Biochemist: The target is an MmcQ/YjbR family DNA-binding protein from Bacteroidota.

Its sequence: MISVEMARQATLSLPQAEEYRHFHLPAFRVNKKIFATIHEDKNFMMVKLSLIDQSVFCSFNKGIIFPVPGGWGRHGSTFIDLKKVKKNLFKDALTTAWKNVAGPKLVAKYFSDRHSM

The starting 92-residue minibinder: MPDEEFSAEEWARRFREAFKKSGDKDRSIKRQIIDLMLRIMNLPVARDPRIRRILNRVMRVVLYNIEDGNFENALELLKKRERWLEEQARSQ

Where is the site?

Structural biologist: It is mostly helical, spanning target Ile52 to Phe60 and Lys86 to Lys99, with Phe111 nearby. Binder helices 3 and 4 cover most of it. All structures and outcomes here are computed, with nothing measured in an assay.

Biochemist: What does p.Arg81His do in binder helix 4?

Structural biologist: The predicted effect is positive, making this variant the current lead. Histidine keeps arginine's contact with target Val56 and hydrogen bond to the Ser55 side chain, but loses the backbone bond. Binder Lys80 gains a hydrogen bond to target Ser59, perhaps because its shorter neighbour leaves room.

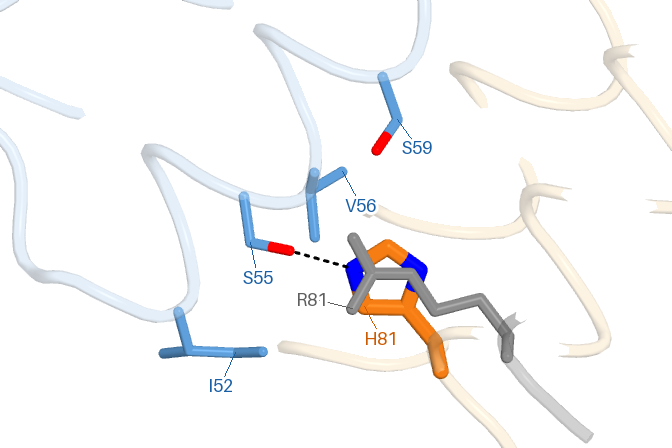
Binder p.Arg81His is shown with the old side chain gray, the new orange, and target Ile52, Ser55, Val56 and Ser59 blue. Here and below, any dashes link polar atoms that lie close in one sampled model; some don't hold up in repeat predictions, and the text doesn't count them.

Biochemist: And adding p.Asp3Glu, p.Ile54Arg, p.Arg60Lys and p.Tyr64Ser to that lead?

Structural biologist: Their predicted effect is strongly negative. The binder shifts, and positions 3 and 60 lose salt bridges to target Lys99 and Asp92. Position 54 trades target Ile52 for Ser55 and Val56, while serine keeps tyrosine's hydrogen bond to target Asp92 but misses Phe60 and Leu89. No substitution can be blamed alone.

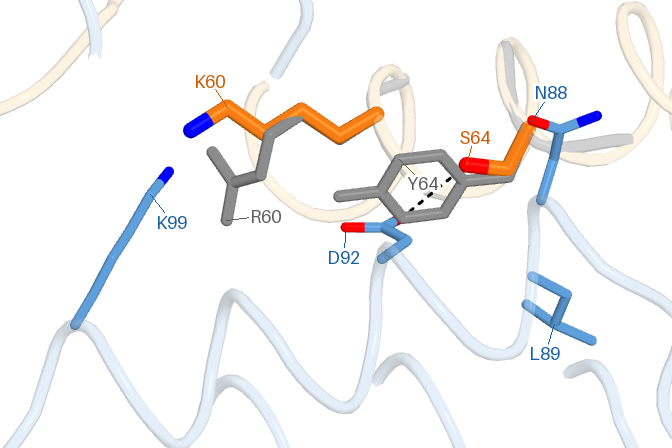
Binder p.Tyr64Ser and p.Arg60Lys appear with target Asn88, Leu89, Asp92 and Lys99, the old binder laid onto the new pose.

Biochemist: What about p.Met1Gln, p.Arg53Phe, p.Lys80Ile and p.His81Phe?

Structural biologist: The prediction is strongly negative, with no reliable placement of the binder. Binder Met1 lay against target Arg114, and Arg53 had no stable partner. Binder Lys80 and His81 both hydrogen-bonded to target Ser55, which their nonpolar replacements cannot do; that may contribute.

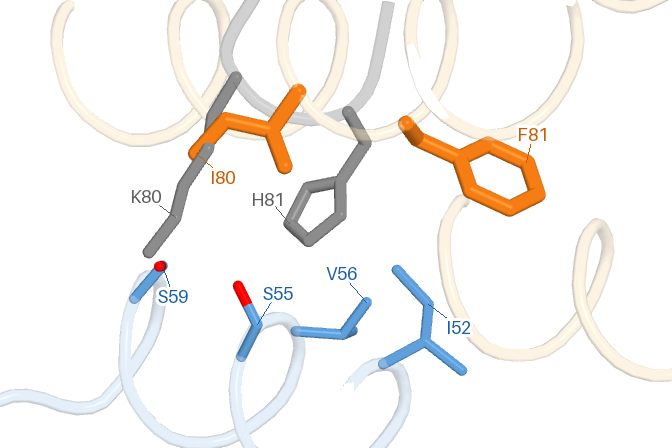
Binder p.His81Phe and p.Lys80Ile appear with target Ile52, Ser55, Val56 and Ser59.

Biochemist: How do p.Glu4Gln, p.Arg57Trp, p.Tyr64Leu and p.Asp68Ser fare?

Structural biologist: They have a large negative predicted effect and leave the docking uncertain. Binder Glu4 only grazed the target, but Arg57 and Asp68 formed salt bridges with target Asp53 and Lys86, and binder Tyr64 hydrogen-bonded to target Asp92. Helix 3 plausibly loses too many polar partners at once.

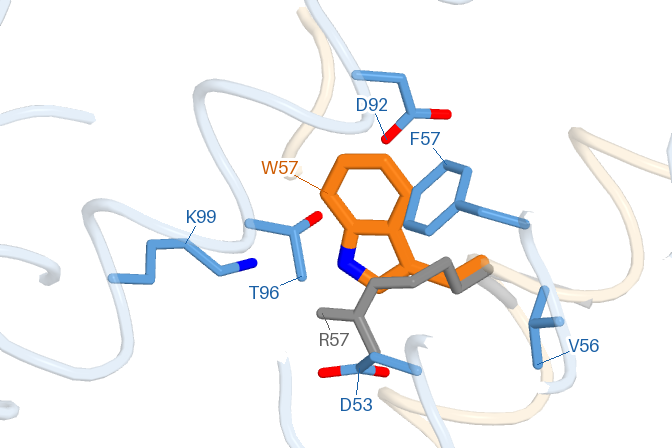
Binder p.Arg57Trp, overlaid on the earlier pose, appears with target Asp53, Phe57, Thr96 and Lys99.

Biochemist: What about p.Val58Pro in helix 3?

Structural biologist: The predicted effect is strongly negative. Proline still meets target Val56, but binder Ile54 and Arg57 lose packing against target Ile52 and Asp53. Lacking a backbone amide hydrogen, proline probably distorts the helix.

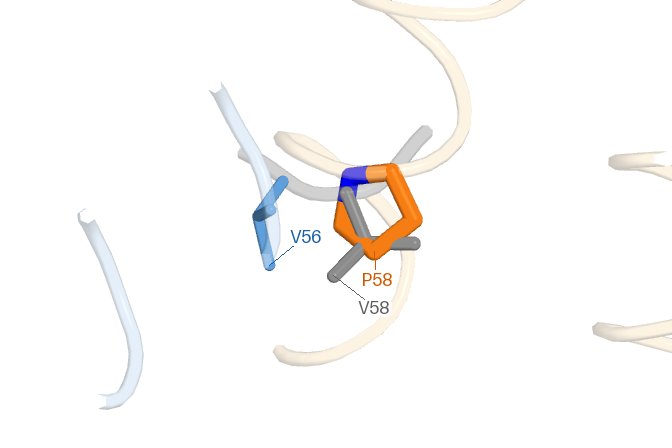
Binder p.Val58Pro appears with target Val56.

Biochemist: And p.Ile54Leu, one turn earlier?

Structural biologist: Its predicted effect is sharply negative. Leucine still rests against target Ile52, yet binder Arg57 leaves target Thr96, and binder His81 loses its hydrogen bond to target Ser55. Moving the side chain's branch point may alter how the helices sit.

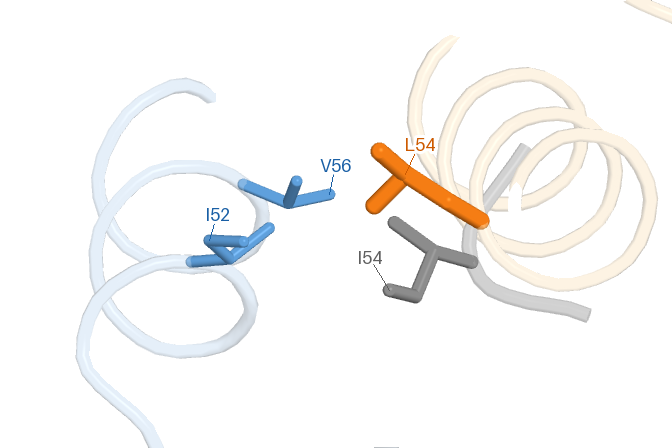
Binder p.Ile54Leu appears with target Ile52 and Val56.

Biochemist: What does p.Ile54Phe do?

Structural biologist: The prediction is again strongly negative. The ring reaches target Val56 as well as Ile52, but binder Arg57 loses target Phe57 and Thr96, and binder His81 loses its hydrogen bond. The extra bulk seems to cost contacts elsewhere.

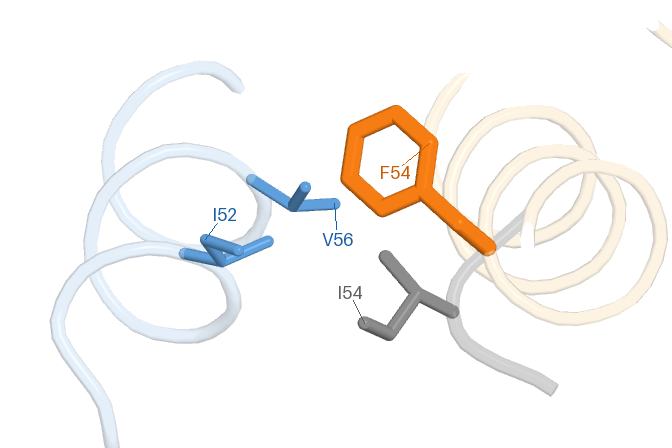
Binder p.Ile54Phe appears with target Ile52 and Val56.

Biochemist: And p.Ile54Trp?

Structural biologist: A large negative effect is predicted. Tryptophan keeps the contact with target Ile52, while binder His81 again loses its bond to target Ser55. Being hydrophobic is apparently not enough here.

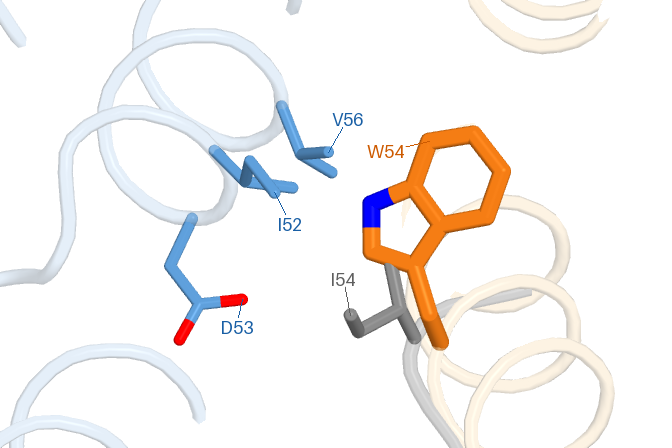
Binder p.Ile54Trp appears with target Ile52, Asp53 and Val56.

Biochemist: How does p.Lys80Met fare in helix 4?

Structural biologist: The predicted effect is strongly negative, and no dependable arrangement emerges. Methionine has similar length but lacks the charged amine, suggesting that lysine's charge or its hydrogen bonds to target Ser55 and Ser59 matter.

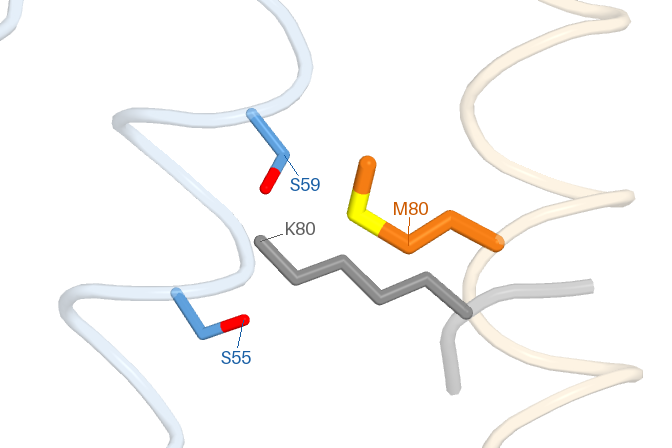
Binder p.Lys80Met appears with target Ser55 and Ser59.

Biochemist: What about p.Pro2Asn in the N-terminal loop?

Structural biologist: It is predicted to be strongly negative. Both residues lie against target Asp92, so the contacts don't explain the result.

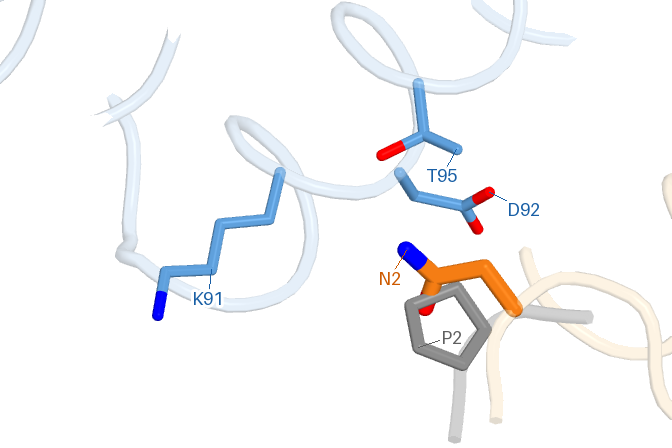
Binder p.Pro2Asn appears with target Lys91, Asp92 and Thr95.

Biochemist: And p.Glu17Ala, p.Ser28Asp, p.Asn65Ser and p.Leu77Ile?

Structural biologist: Together their predicted effect is positive, and all four carry forward in the current lead. Binder positions 17 and 28, in helices 1 and 2, have no lasting target contact. Ser65 only brushes target Phe60, where asparagine sat snugly, and Ile77 keeps leucine's contact with target Ser59. Binder Lys80 loses its bond to that serine but retains target Ser55. These contacts neither explain the gain nor single out a substitution.

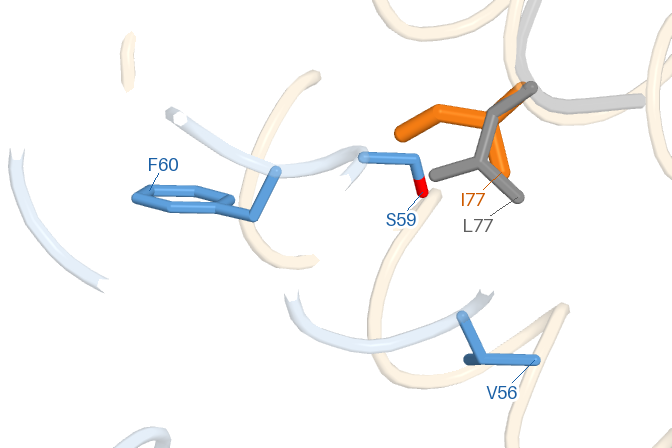
Binder p.Leu77Ile appears with target Val56, Ser59 and Phe60.

Biochemist: What follows from p.Arg57Tyr, p.Asp68Met, p.Lys80Gln and p.Trp84Val?

Structural biologist: The predicted effect is strongly negative, with the binder's position unresolved. The variant removes the charges that paired with target Asp53 and Lys86, replaces the lysine bonded to target Ser55, and shrinks the side chain against target Ile52. Any of these could contribute.

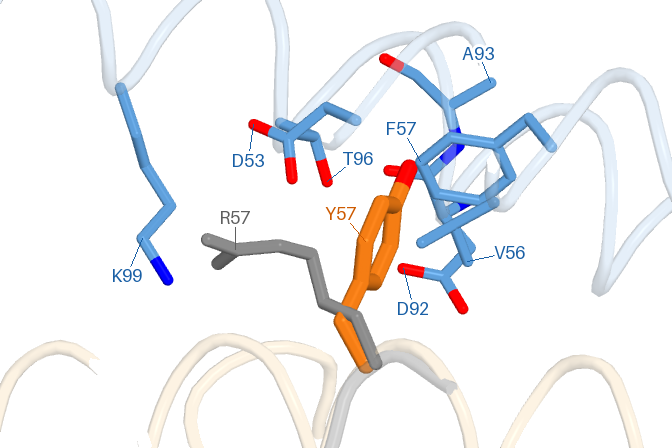
Binder p.Arg57Tyr, overlaid on the earlier pose, appears with target Asp53, Phe57, Thr96 and Lys99.

Biochemist: What about p.Asp35Ala in helix 2?

Structural biologist: The predicted effect is neutral, so the current lead stays. Neither side chain steadily engages the target, though binder Asp3 gains packing against target Lys99.

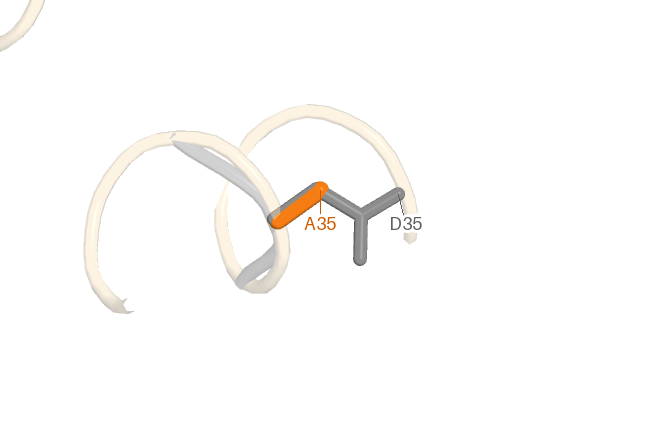
Binder p.Asp35Ala appears with no target residue close enough to draw.

Biochemist: And p.Asp3Leu, p.Asn42Gly, p.Asp68Ser and p.Ser91Arg?

Structural biologist: The prediction is essentially unchanged, and they aren't kept. Binder positions 3 and 68 exchange salt bridges to target Lys99 and Lys86 for glancing contacts, while 42 and 91 stay off the interface. Those bridges look dispensable, at least in this combination.

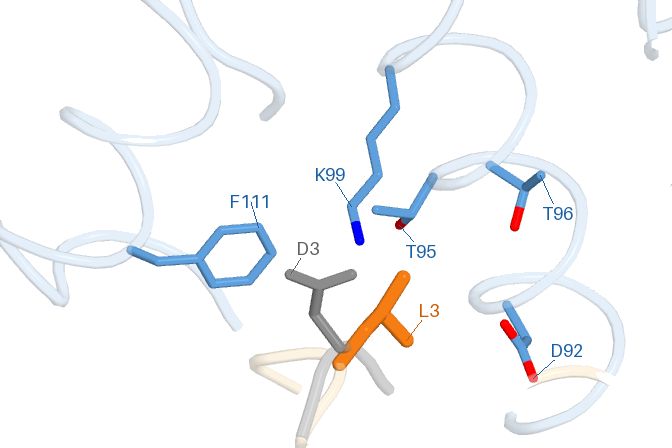
Binder p.Asp3Leu appears with target Asp92, Thr96, Lys99 and Phe111.

Biochemist: What does p.Arg60Glu do in helix 3?

Structural biologist: It has a strongly negative predicted effect. Arginine's salt bridge to target Asp92 gives way to two neighbouring negative charges, which probably repel. Binder Arg57 and Tyr64 gain hydrogen bonds to target Thr96 and the Asn88 backbone, but binder His81 loses its bond to target Ser55.

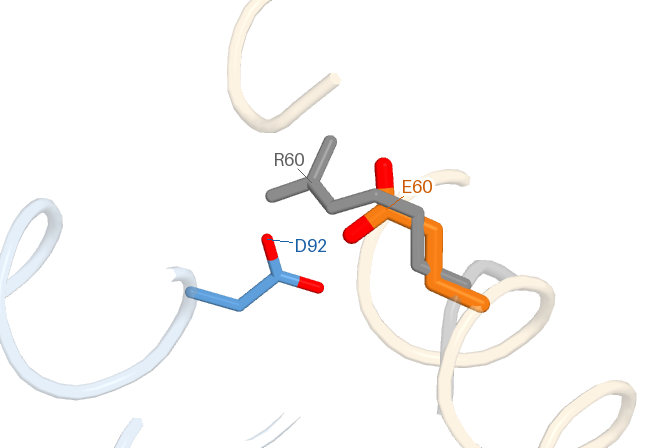
Binder p.Arg60Glu appears with target Asp92.

Biochemist: How about p.Gln32Arg?

Structural biologist: The predicted effect is neutral. This helix 2 position has no consistent target partner before or after.

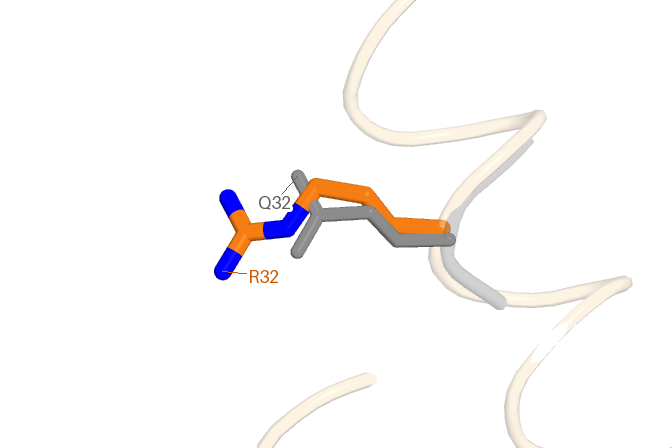
Binder p.Gln32Arg appears without nearby target residues.

Biochemist: And p.Leu38Arg, in the same helix?

Structural biologist: Little changes in the prediction. Neither residue holds a target contact, and binder Asp3 again settles against target Lys99 without evident benefit.

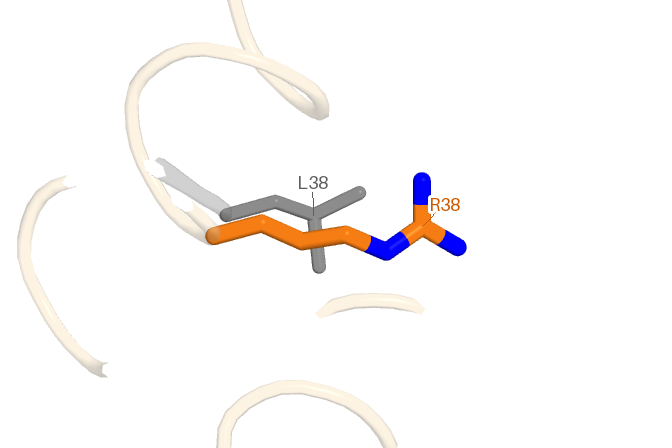
Binder p.Leu38Arg appears with no target residue in range.

Biochemist: What about p.Asp48Gln?

Structural biologist: That is also predicted to be neutral. The lost charge sits in a binder loop, away from the interface.

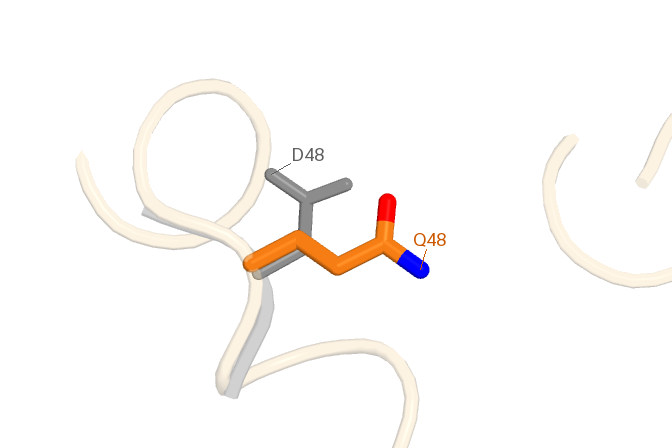
Binder p.Asp48Gln appears without target neighbours.

Biochemist: And p.Ile54Val?

Structural biologist: The predicted effect is neutral, so isoleucine stays. Valine preserves the contact with target Ile52, with nothing lost elsewhere. Like isoleucine, and unlike leucine, phenylalanine or tryptophan, it branches at the beta carbon, suggesting that this compact shape is what fits.

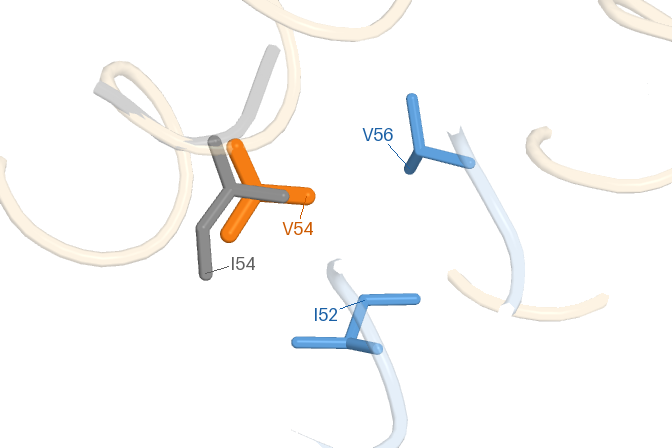
Binder p.Ile54Val appears with target Ile52 and Val56.

Biochemist: Which design is best overall?

Structural biologist: The one carrying p.Glu17Ala, p.Ser28Asp, p.Asn65Ser, p.Leu77Ile and p.Arg81His. Relative to the start, the predicted effect is strongly positive, and the interface is confidently modelled.

Its sequence: MPDEEFSAEEWARRFRAAFKKSGDKDRDIKRQIIDLMLRIMNLPVARDPRIRRILNRVMRVVLYSIEDGNFENALEILKKHERWLEEQARSQ

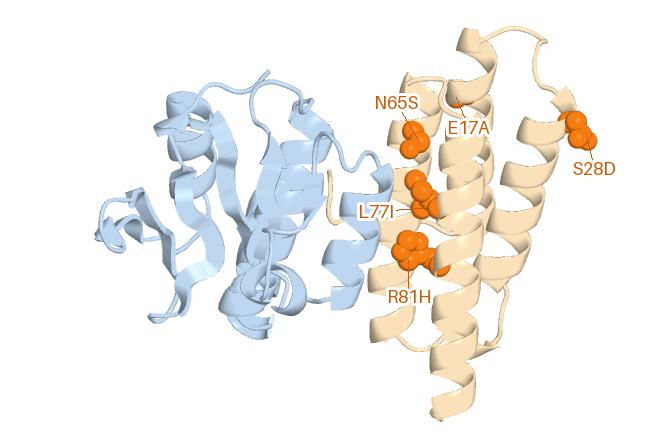
The final complex shows the target pale blue and the binder pale orange, with substituted side chains as orange spheres.

Biochemist: So what does this target want from a binder?

Structural biologist: The predictions favor a hydrophobic strip on binder helix 3: isoleucine or valine at 54, with Val58, Val61 and Tyr64, covering target Ile52, Val56, Phe57 and Phe60. Alongside it, binder Arg57 and Arg60 pair with target Asp53 and Asp92. On helix 4, they favor Lys80 and His81 hydrogen-bonding to target Ser55, flanked by binder Ile77 and Trp84 against target Ser59 and Ile52.

They tolerate the helix 2 substitutions tried away from the interface. They disfavor leucine or aromatics at binder position 54, proline at 58, an acid at 60, a nonpolar residue at 80, and asparagine in place of Pro2.